# Editing a nanobody against a Mycoplasma DUF1934 domain-containing protein

Target, the DUF1934 domain-containing protein from Mycoplasma: MSKKITFVSNINHNGDTQEISFEAAVEITTYEGFTVYEFKEPNMNVMNRIEIAPEYANIFAGPSTINLELNKTIAIQYETPQGILLLDSYLEEMDCTDENNVKFQYTLSQQDQIVGRYNITLKIEG

Starting nanobody, numbered sequentially: EVQLVESGGGLVQAGGSLRLSCAASGSTFSNNLLRWYRQAPGKQRELVASINGGGSTNYVDSVKGRFTISRDNAENTLYLQMNSLKPEDTAVYYCWDQAHPYVPLEYWGQGTQVTVSS

A model of the two together, with the target as the first chain:
């Protein structure tokens, strides 16, 4: 009855690579043309909401939003305990043809320099 | 808020052992990459050891065979077992956690002093 998400983030920060992954119970809904994935991130115990469309993604994880649009630079302000990060987002790839197996890749930049590249996979079972 | 707190530092004679602990609050370590760094007076902070979510470890050459990094996800704690300590191991040791899956955030502990006397 309940669905499960397997979340993977493959991260590159200036050549340093990392993988963050977890499984969680997920609620999947539709909102204004987006497929919406809501789940509790188990490491920080914070609700995540990821909105997915063919050319867009919005990530809500805490007080701030990461807005992504395919092949477009978007300025974002991300609140952290240490202050506000001023970042430019850029969605490089989106594969959401199967809502049970979503993959997207984006960069975050500061002052025209990439500070991170993220490959996100959302796999749904149940 | 994610907070990392180191403990277990102190003064020890050369050849001795110490075990450092790093406890996390506000998050769990789970599959995160975790590291120990150290900074000796007048030097840059350097990587000492790392452990990934699968348990694979890496060490700087100067501590191989003497230091062991480990994690206990049930206790939400990272450890560094330091054996055969040398005066050149004297430093402030810092816990590090790459906890955020979406933005370039990393978390540091406050540090714990390790002093190795001859």
């Amino acid at each position: 009855m309940s669905k499960k998400i397997t979340f993977v983030s493959n991260i590159n920060h200036n050549g340093d690579t990392q993988e963050i992954s977890f499984e969680a119970a997920v609620e999947i809904t539709t909102y204004e043309g987006f497929t919406v994935y809501e789940f509790k991130e188990p490491n920080m115990n914070v609700m995540n909401r990821i909105e997915i469309a063919p050319e867009y993604a919005n990530i809500f994880a805490g007080p701030s939003t990461i807005n992504l649009e395919l092949n477009k630079t978007i300025a974002i302000q991300y609140e952290t305990p240490q202050g506000i990060l001023l970042l430019d987002s850029y969605l490089e790839e989106m594969d959401c043809t199967d809502e049970n197996n979503v993959k997207f890749q984006y960069t975050l930049s500061q002052q025209d320099q990439i500070v991170g590249r993220y490959n996100i996979t959302l796999k749904i079972e149940g | 808020e994610v907070q990392l707190v180191e403990s277990g530092g102190g003064l020890v004679q050369a050849g001795g052992s110490l075990r450092l602990s790093c406890a996390a609050s506000g998050s769990t370590f789970s599959n995160n990459l975790l590291r120990w760094y150290r900074q000796a007076p007048g030097k840059q902070r350097e990587l000492v050891a790392s452990i990934n979510g699968g348990g694979s470890t890496n060490y700087v050459d100067s501590v191989k065979g003497r230091f062991t990094i480990s994690r206990d996800n049930a206790e939400n704690t990272l450890y560094l077992q330091m054996n055969s300590l040398k005066p050149e191991d004297t430093a402030v040791y810092y816990c590090w956690d790459q906890a955020h899956p979406y933005v370039p955030l990393e978390y540091w502990g406050q540090g714990t002093q390790v002093t190795v006397s001859s």

All structures and outcomes here were computational predictions, untested by experiment.

## Candidate 1: p.Tyr102Asp

Binder Tyr102 (CDR3) lay against target Phe7, Asn48, Ile50, Ile59, Ala61 and Ile66, hydrogen-bonding to Asn48 and, through backbone, to Tyr106. Introduced into the starting design, the first reference, p.Tyr102Asp produced a predicted loss in binding. No reliable pose emerged, probably because a short carboxylate suited this hydrophobic pocket poorly.

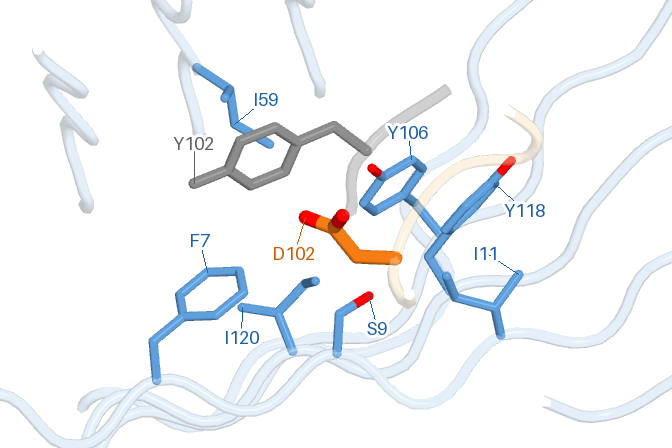
Edit p.Tyr102Asp overlaid on the earlier pose near target Phe7, Ile59 and Tyr106, with the old side chain gray, the new orange and target residues blue. Here and below, any dashes link polar atoms that lie close in one sampled model; the text counts only contacts that most of the models share.

## Candidate 2: p.Ser30Tyr

Binder Ser30 (CDR1) grazed target Asn43. The edit p.Ser30Tyr was expected to leave affinity essentially intact. Tyrosine also only brushed Asn43, apparently finding little use for its ring. The reference stood.

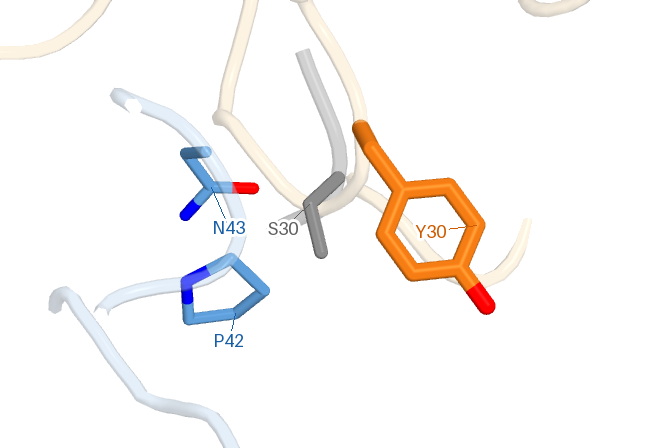
Edit p.Ser30Tyr near target Pro42 and Asn43.

## Candidate 3: p.His100Ser and p.Glu106Gln

In CDR3, His100 touched target Met44 and hydrogen-bonded to Tyr78; binder Glu106 had no steady partner. As a result of both edits, predicted affinity was gained, making this the reference. Ser100 skimmed target Ile11, Ile20 and Tyr78, and Gln106 skimmed His13. Such faint contacts explained little, though removing a negative charge near an acidic target may have helped.

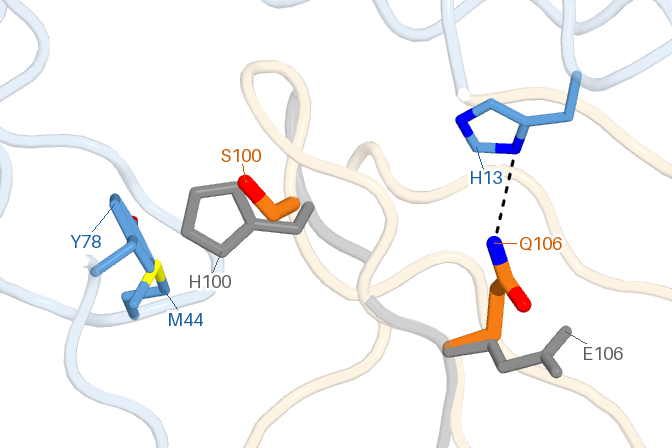
Edits p.His100Ser and p.Glu106Gln near target His13, Met44 and Tyr78.

## Candidate 4: p.Asn52Ile and p.Pro101Gln

Binder Asn52 (CDR2) lacked steady contacts; Pro101 (CDR3) rested on target Phe7 and Ile20, with a backbone hydrogen bond to Ser9. With both edits in place, predicted binding was weaker than for the reference. Ile52 stayed unengaged, Gln101 kept proline's contacts, and binder Tyr102 and Pro104 even reached target Ile120 and Val115, respectively. The contacts left the loss unexplained; proline's rigidity may have mattered.

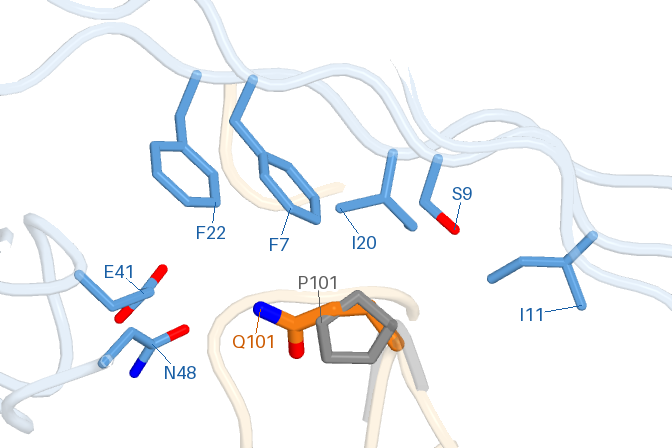
Edit p.Pro101Gln near target Phe7, Ser9 and Ile20.

## Candidate 5: p.Ser27Glu

Binder Ser27 (CDR1) lightly touched target Asn43. Where p.Ser27Glu was made, predicted affinity climbed, and the edit was carried forward. Glu27 found no steady partner and binder Tyr102 stopped packing against target Asn48, so the contacts offered no clear reason.

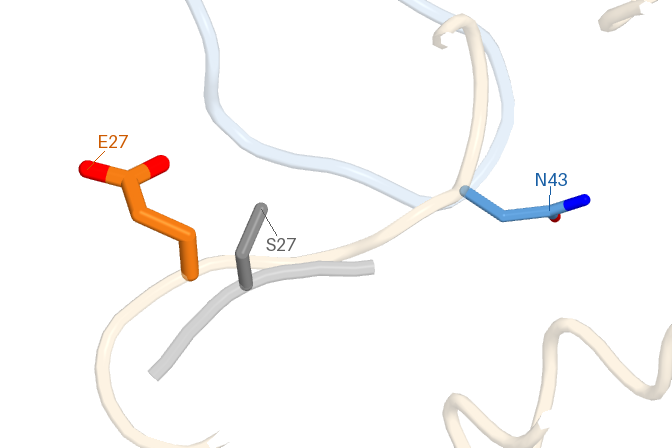
Edit p.Ser27Glu near target Asn43.

## Candidate 6: p.Asn52Phe and p.Ser100Arg

Binder Asn52 was unengaged, while Ser100 grazed target Ile11, Ile20 and Tyr78. Introduced into the reference, these edits produced a large loss in predicted binding. The complex could not be modelled reliably. Arginine's charge may have suited those largely nonpolar neighbours badly, though Phe52 could also have contributed.

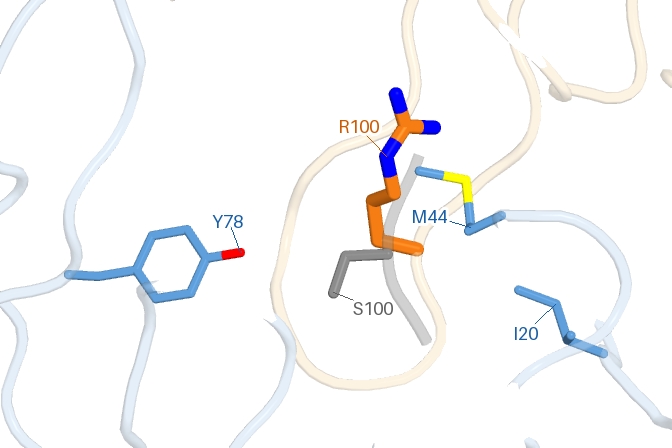
Edit p.Ser100Arg near target Ile20, Met44 and Tyr78.

## Candidate 7: p.Gly54Arg and p.Tyr102Glu

Binder Gly54 (CDR2) made no steady contact; Tyr102 occupied the target's hydrophobic pocket. The two edits were expected to lower affinity sharply. No dependable pose remained. As with aspartate, burying an acid was the likely problem, although Arg54 was not tested alone.

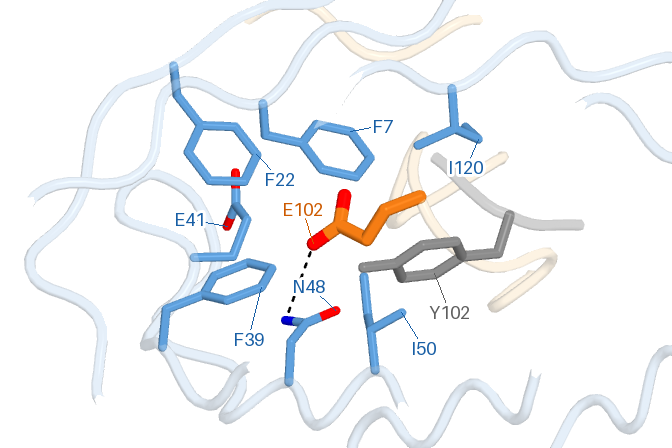
Edit p.Tyr102Glu near target Phe7, Asn48 and Ile50.

## Candidate 8: p.Thr28Lys and p.Leu33Asn

In CDR1, Thr28 by now had no steady partner, and Leu33 leaned on target Gln18. As a result of these edits, predicted affinity was gained, and both entered the reference. Lys28 met target Met44, Asn33 hydrogen-bonded to Gln18 and the Glu19 backbone, and binder Arg35 settled against Gln18. An amide plausibly suited this polar strand better than leucine, though the edits' shares were not separated.

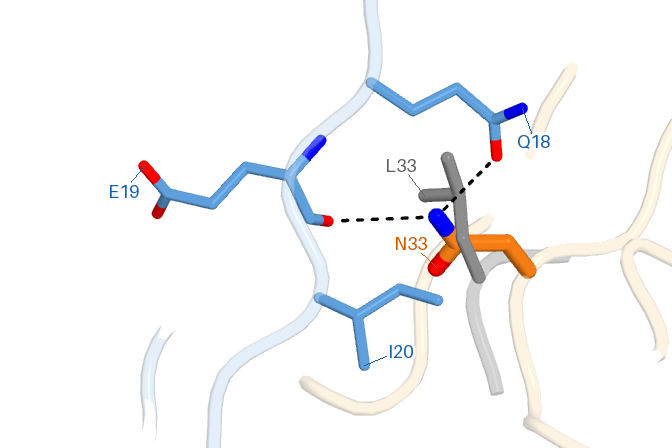
Edit p.Leu33Asn near target Gln18, Glu19 and Ile20.

## Candidate 9: p.Lys28Ile and p.Asn33Leu

Binder Lys28 touched target Met44, and Asn33 bonded to Gln18 and Glu19. With both edits in place, predicted binding was much weaker than for the reference. Ile28 still met Met44, but Leu33 only brushed Gln18, and binder Gln98 lost its hydrogen bond there. Disruption of this polar network seemed the likelier cause.

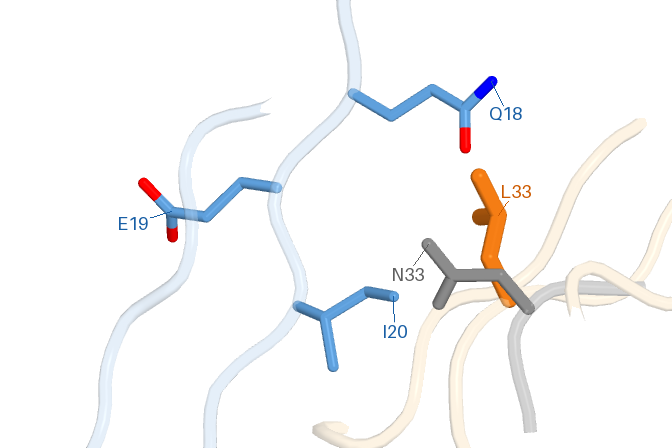
Edit p.Asn33Leu near target Gln18, Glu19 and Ile20.

## Candidate 10: p.Gln98Arg and p.Pro104Ile

In CDR3, Gln98 lay against and hydrogen-bonded to target Gln18; Pro104 contacted His13 and Val115. Where these edits were made, predicted affinity fell steeply. The binder's placement became uncertain. Arginine may have crowded Gln18, or losing proline may have loosened the loop.

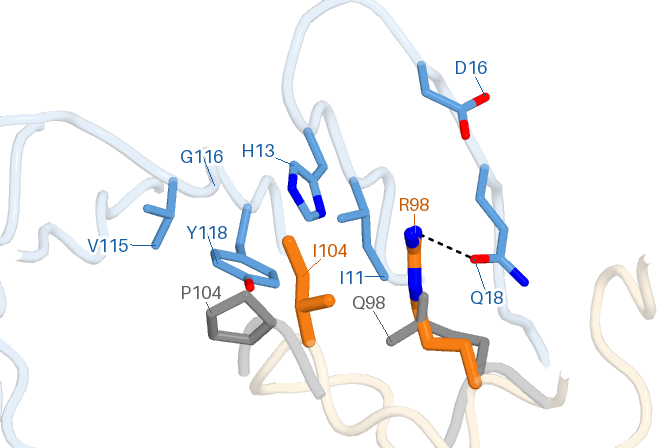
Edits p.Gln98Arg and p.Pro104Ile near target His13, Gln18 and Val115.

## Candidate 11: p.Tyr102Phe

Binder Tyr102 sat among target Phe7, Ile50, Ile59, Ala61 and Ile66, hydrogen-bonded to Asn48. Introduced into the reference, p.Tyr102Phe produced a predicted gain in binding and was kept. Phe102 gave up the Asn48 bond but retained the packing and the backbone bond to target Tyr106, and added Ile120. Binder Ser30 and Asn31 gained hydrogen bonds to target Glu41, and Asn31 reached Phe22, while binder Arg35 and Pro104 left Gln18 and Val115, respectively. The pocket apparently preferred a ring without a hydroxyl.

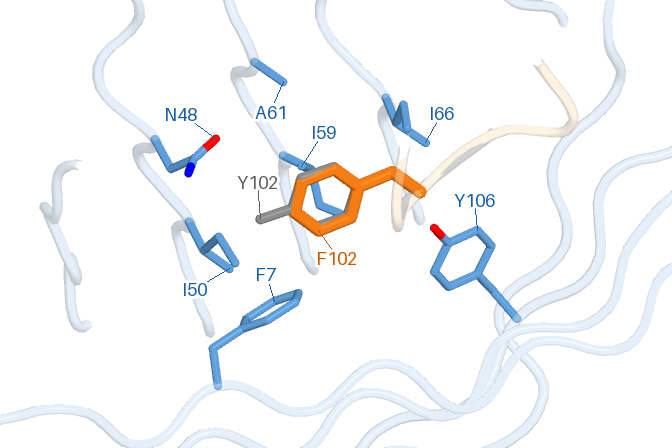
Edit p.Tyr102Phe near target Phe7, Asn48, Ile50 and Ile66.

## Candidate 12: p.Ser100Gly and p.Pro104Phe

Binder Ser100 skimmed target Ile11, Ile20 and Tyr78; Pro104 rested on His13 and Leu87. These edits were expected to lower affinity greatly. No trustworthy pose was found. Either could have made CDR3 more flexible, and phenylalanine may also have been too bulky.

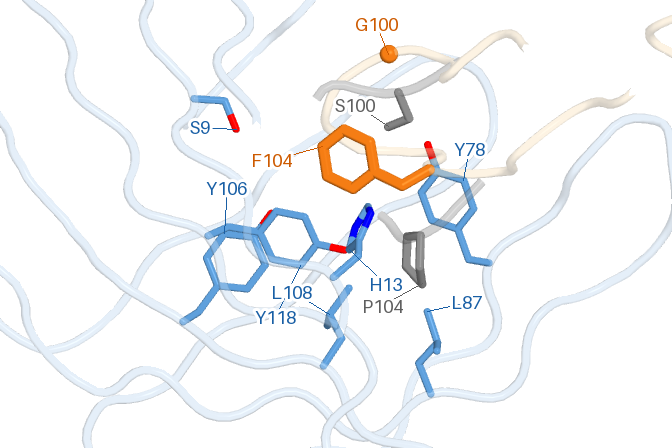
Edits p.Ser100Gly and p.Pro104Phe overlaid on the earlier pose near target His13, Tyr78 and Leu87.

## Candidate 13: p.Asn33Ser and p.Arg35Lys

In CDR1, Asn33 bonded to target Gln18 and Glu19, and Arg35 formed a salt bridge with Asp16. As a result of these edits, much predicted affinity was lost. Ser33 merely grazed Gln18 and Ile20, Lys35 grazed Gln18, and binder Gln98 lost its bond to target His13. New contacts from binder Asn31, Asn32 and Trp96 did not compensate. The shorter replacements probably could not reach the old partners.

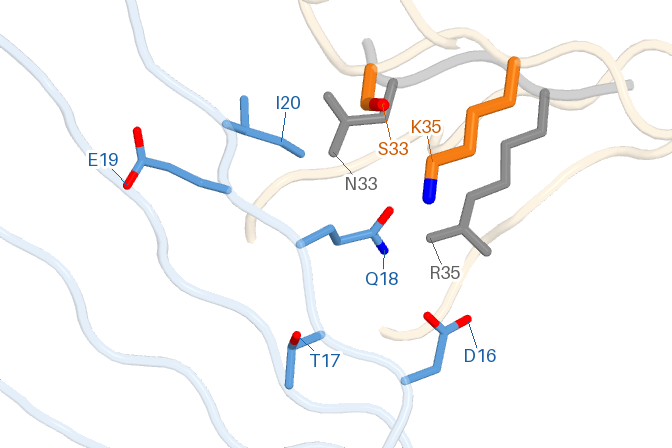
Edits p.Asn33Ser and p.Arg35Lys near target Asp16, Gln18 and Glu19.

## Candidate 14: p.Asn31Tyr and p.Asn33Phe

Binder Asn31 (CDR1) touched target Phe22 and hydrogen-bonded to Glu41; Asn33 held Gln18 and Glu19. With both edits in place, predicted binding was far weaker than for the reference. Tyr31 lay against target Ile20 and Glu41, and Phe33 against Gln18, without hydrogen bonds. Binder Ser30 and Gln98 also lost bonds, to Glu41 and His13 respectively. Aromatic packing seemed a poor substitute for polar pairing.

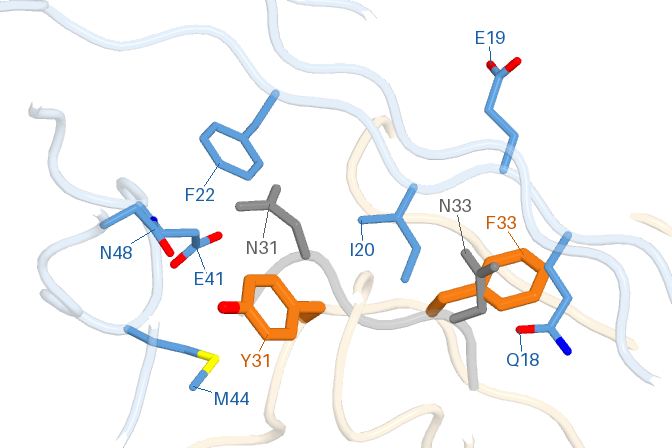
Edits p.Asn31Tyr and p.Asn33Phe near target Gln18, Ile20 and Glu41.

## Candidate 15: p.Asn31Ser and p.Ser100Asn

Binder Asn31 engaged target Phe22 and Glu41, while Ser100 brushed Ile11, Ile20 and Tyr78. Where these edits were made, predicted affinity dropped heavily. The pose was unresolved. Ser31 may have fallen short of Glu41, or Asn100 may have fitted poorly.

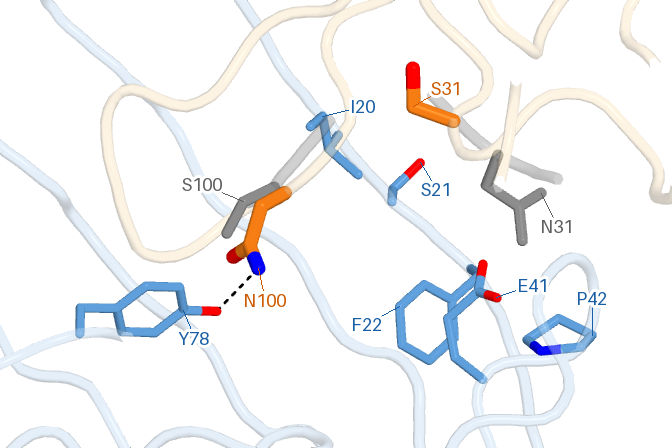
Edits p.Asn31Ser and p.Ser100Asn near target Phe22, Glu41 and Tyr78.

## Candidate 16: p.Ser100Gln

Binder Ser100 again made only glancing contact with target Ile11, Ile20 and Tyr78. Introduced alone into the reference, p.Ser100Gln produced a large predicted loss in binding. No reliable pose formed. A flexible amide may have suited these nonpolar surroundings poorly; size alone seemed insufficient, since histidine had been accommodated earlier.

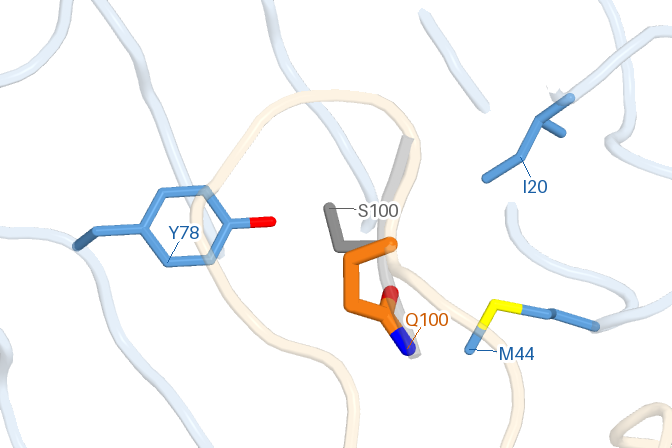
Edit p.Ser100Gln near target Ile20, Met44 and Tyr78.

## The final design

Candidate 11 was the overall best, with a confidently modelled interface and far better predicted binding than the start. It carried p.Ser27Glu, p.Thr28Lys, p.Leu33Asn, p.His100Ser, p.Tyr102Phe and p.Glu106Gln.

Final sequence: EVQLVESGGGLVQAGGSLRLSCAASGEKFSNNNLRWYRQAPGKQRELVASINGGGSTNYVDSVKGRFTISRDNAENTLYLQMNSLKPEDTAVYYCWDQASPFVPLQYWGQGTQVTVSS

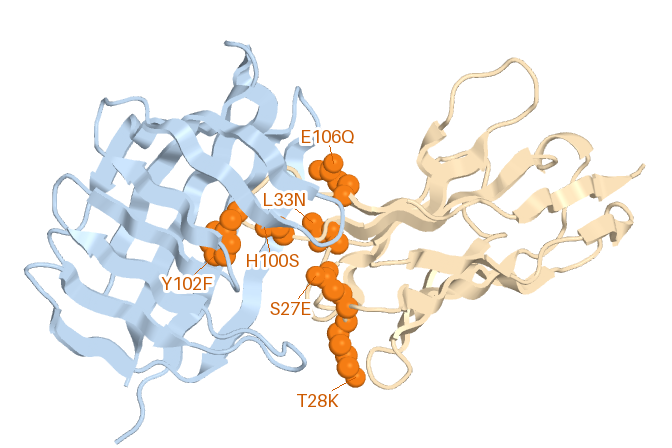
The final complex, with the target pale blue, the binder pale orange and side chains differing from the start as orange spheres.

## What the predictions favored

The predictions favored a hydrophobic CDR3 tip, with binder Phe102 in the pocket lined by target Phe7, Ile50, Ile59, Ala61, Ile66 and Ile120. Around it, binder Pro101 covered target Phe7 and Ile20, Val103 met Ile66, Tyr78 and Leu108, and Pro104 met His13 and Leu87. Serine was preferred at binder position 100, despite its faint contacts.

Beside this core, they favored polar side chains of suitable reach: binder Ser30 and Asn31 for target Glu41, Asn33 for Gln18 and the Glu19 backbone, Arg35 for Asp16, and Gln98 for His13 and Gln18.

They argued against an acid at binder position 102 and glutamine at 100. Less certainly, because these edits came in pairs, they disfavored other replacements of Ser100, losing either CDR3 proline, changing Gln98 or Arg35, and exchanging Asn31 or Asn33 for shorter or hydrophobic side chains.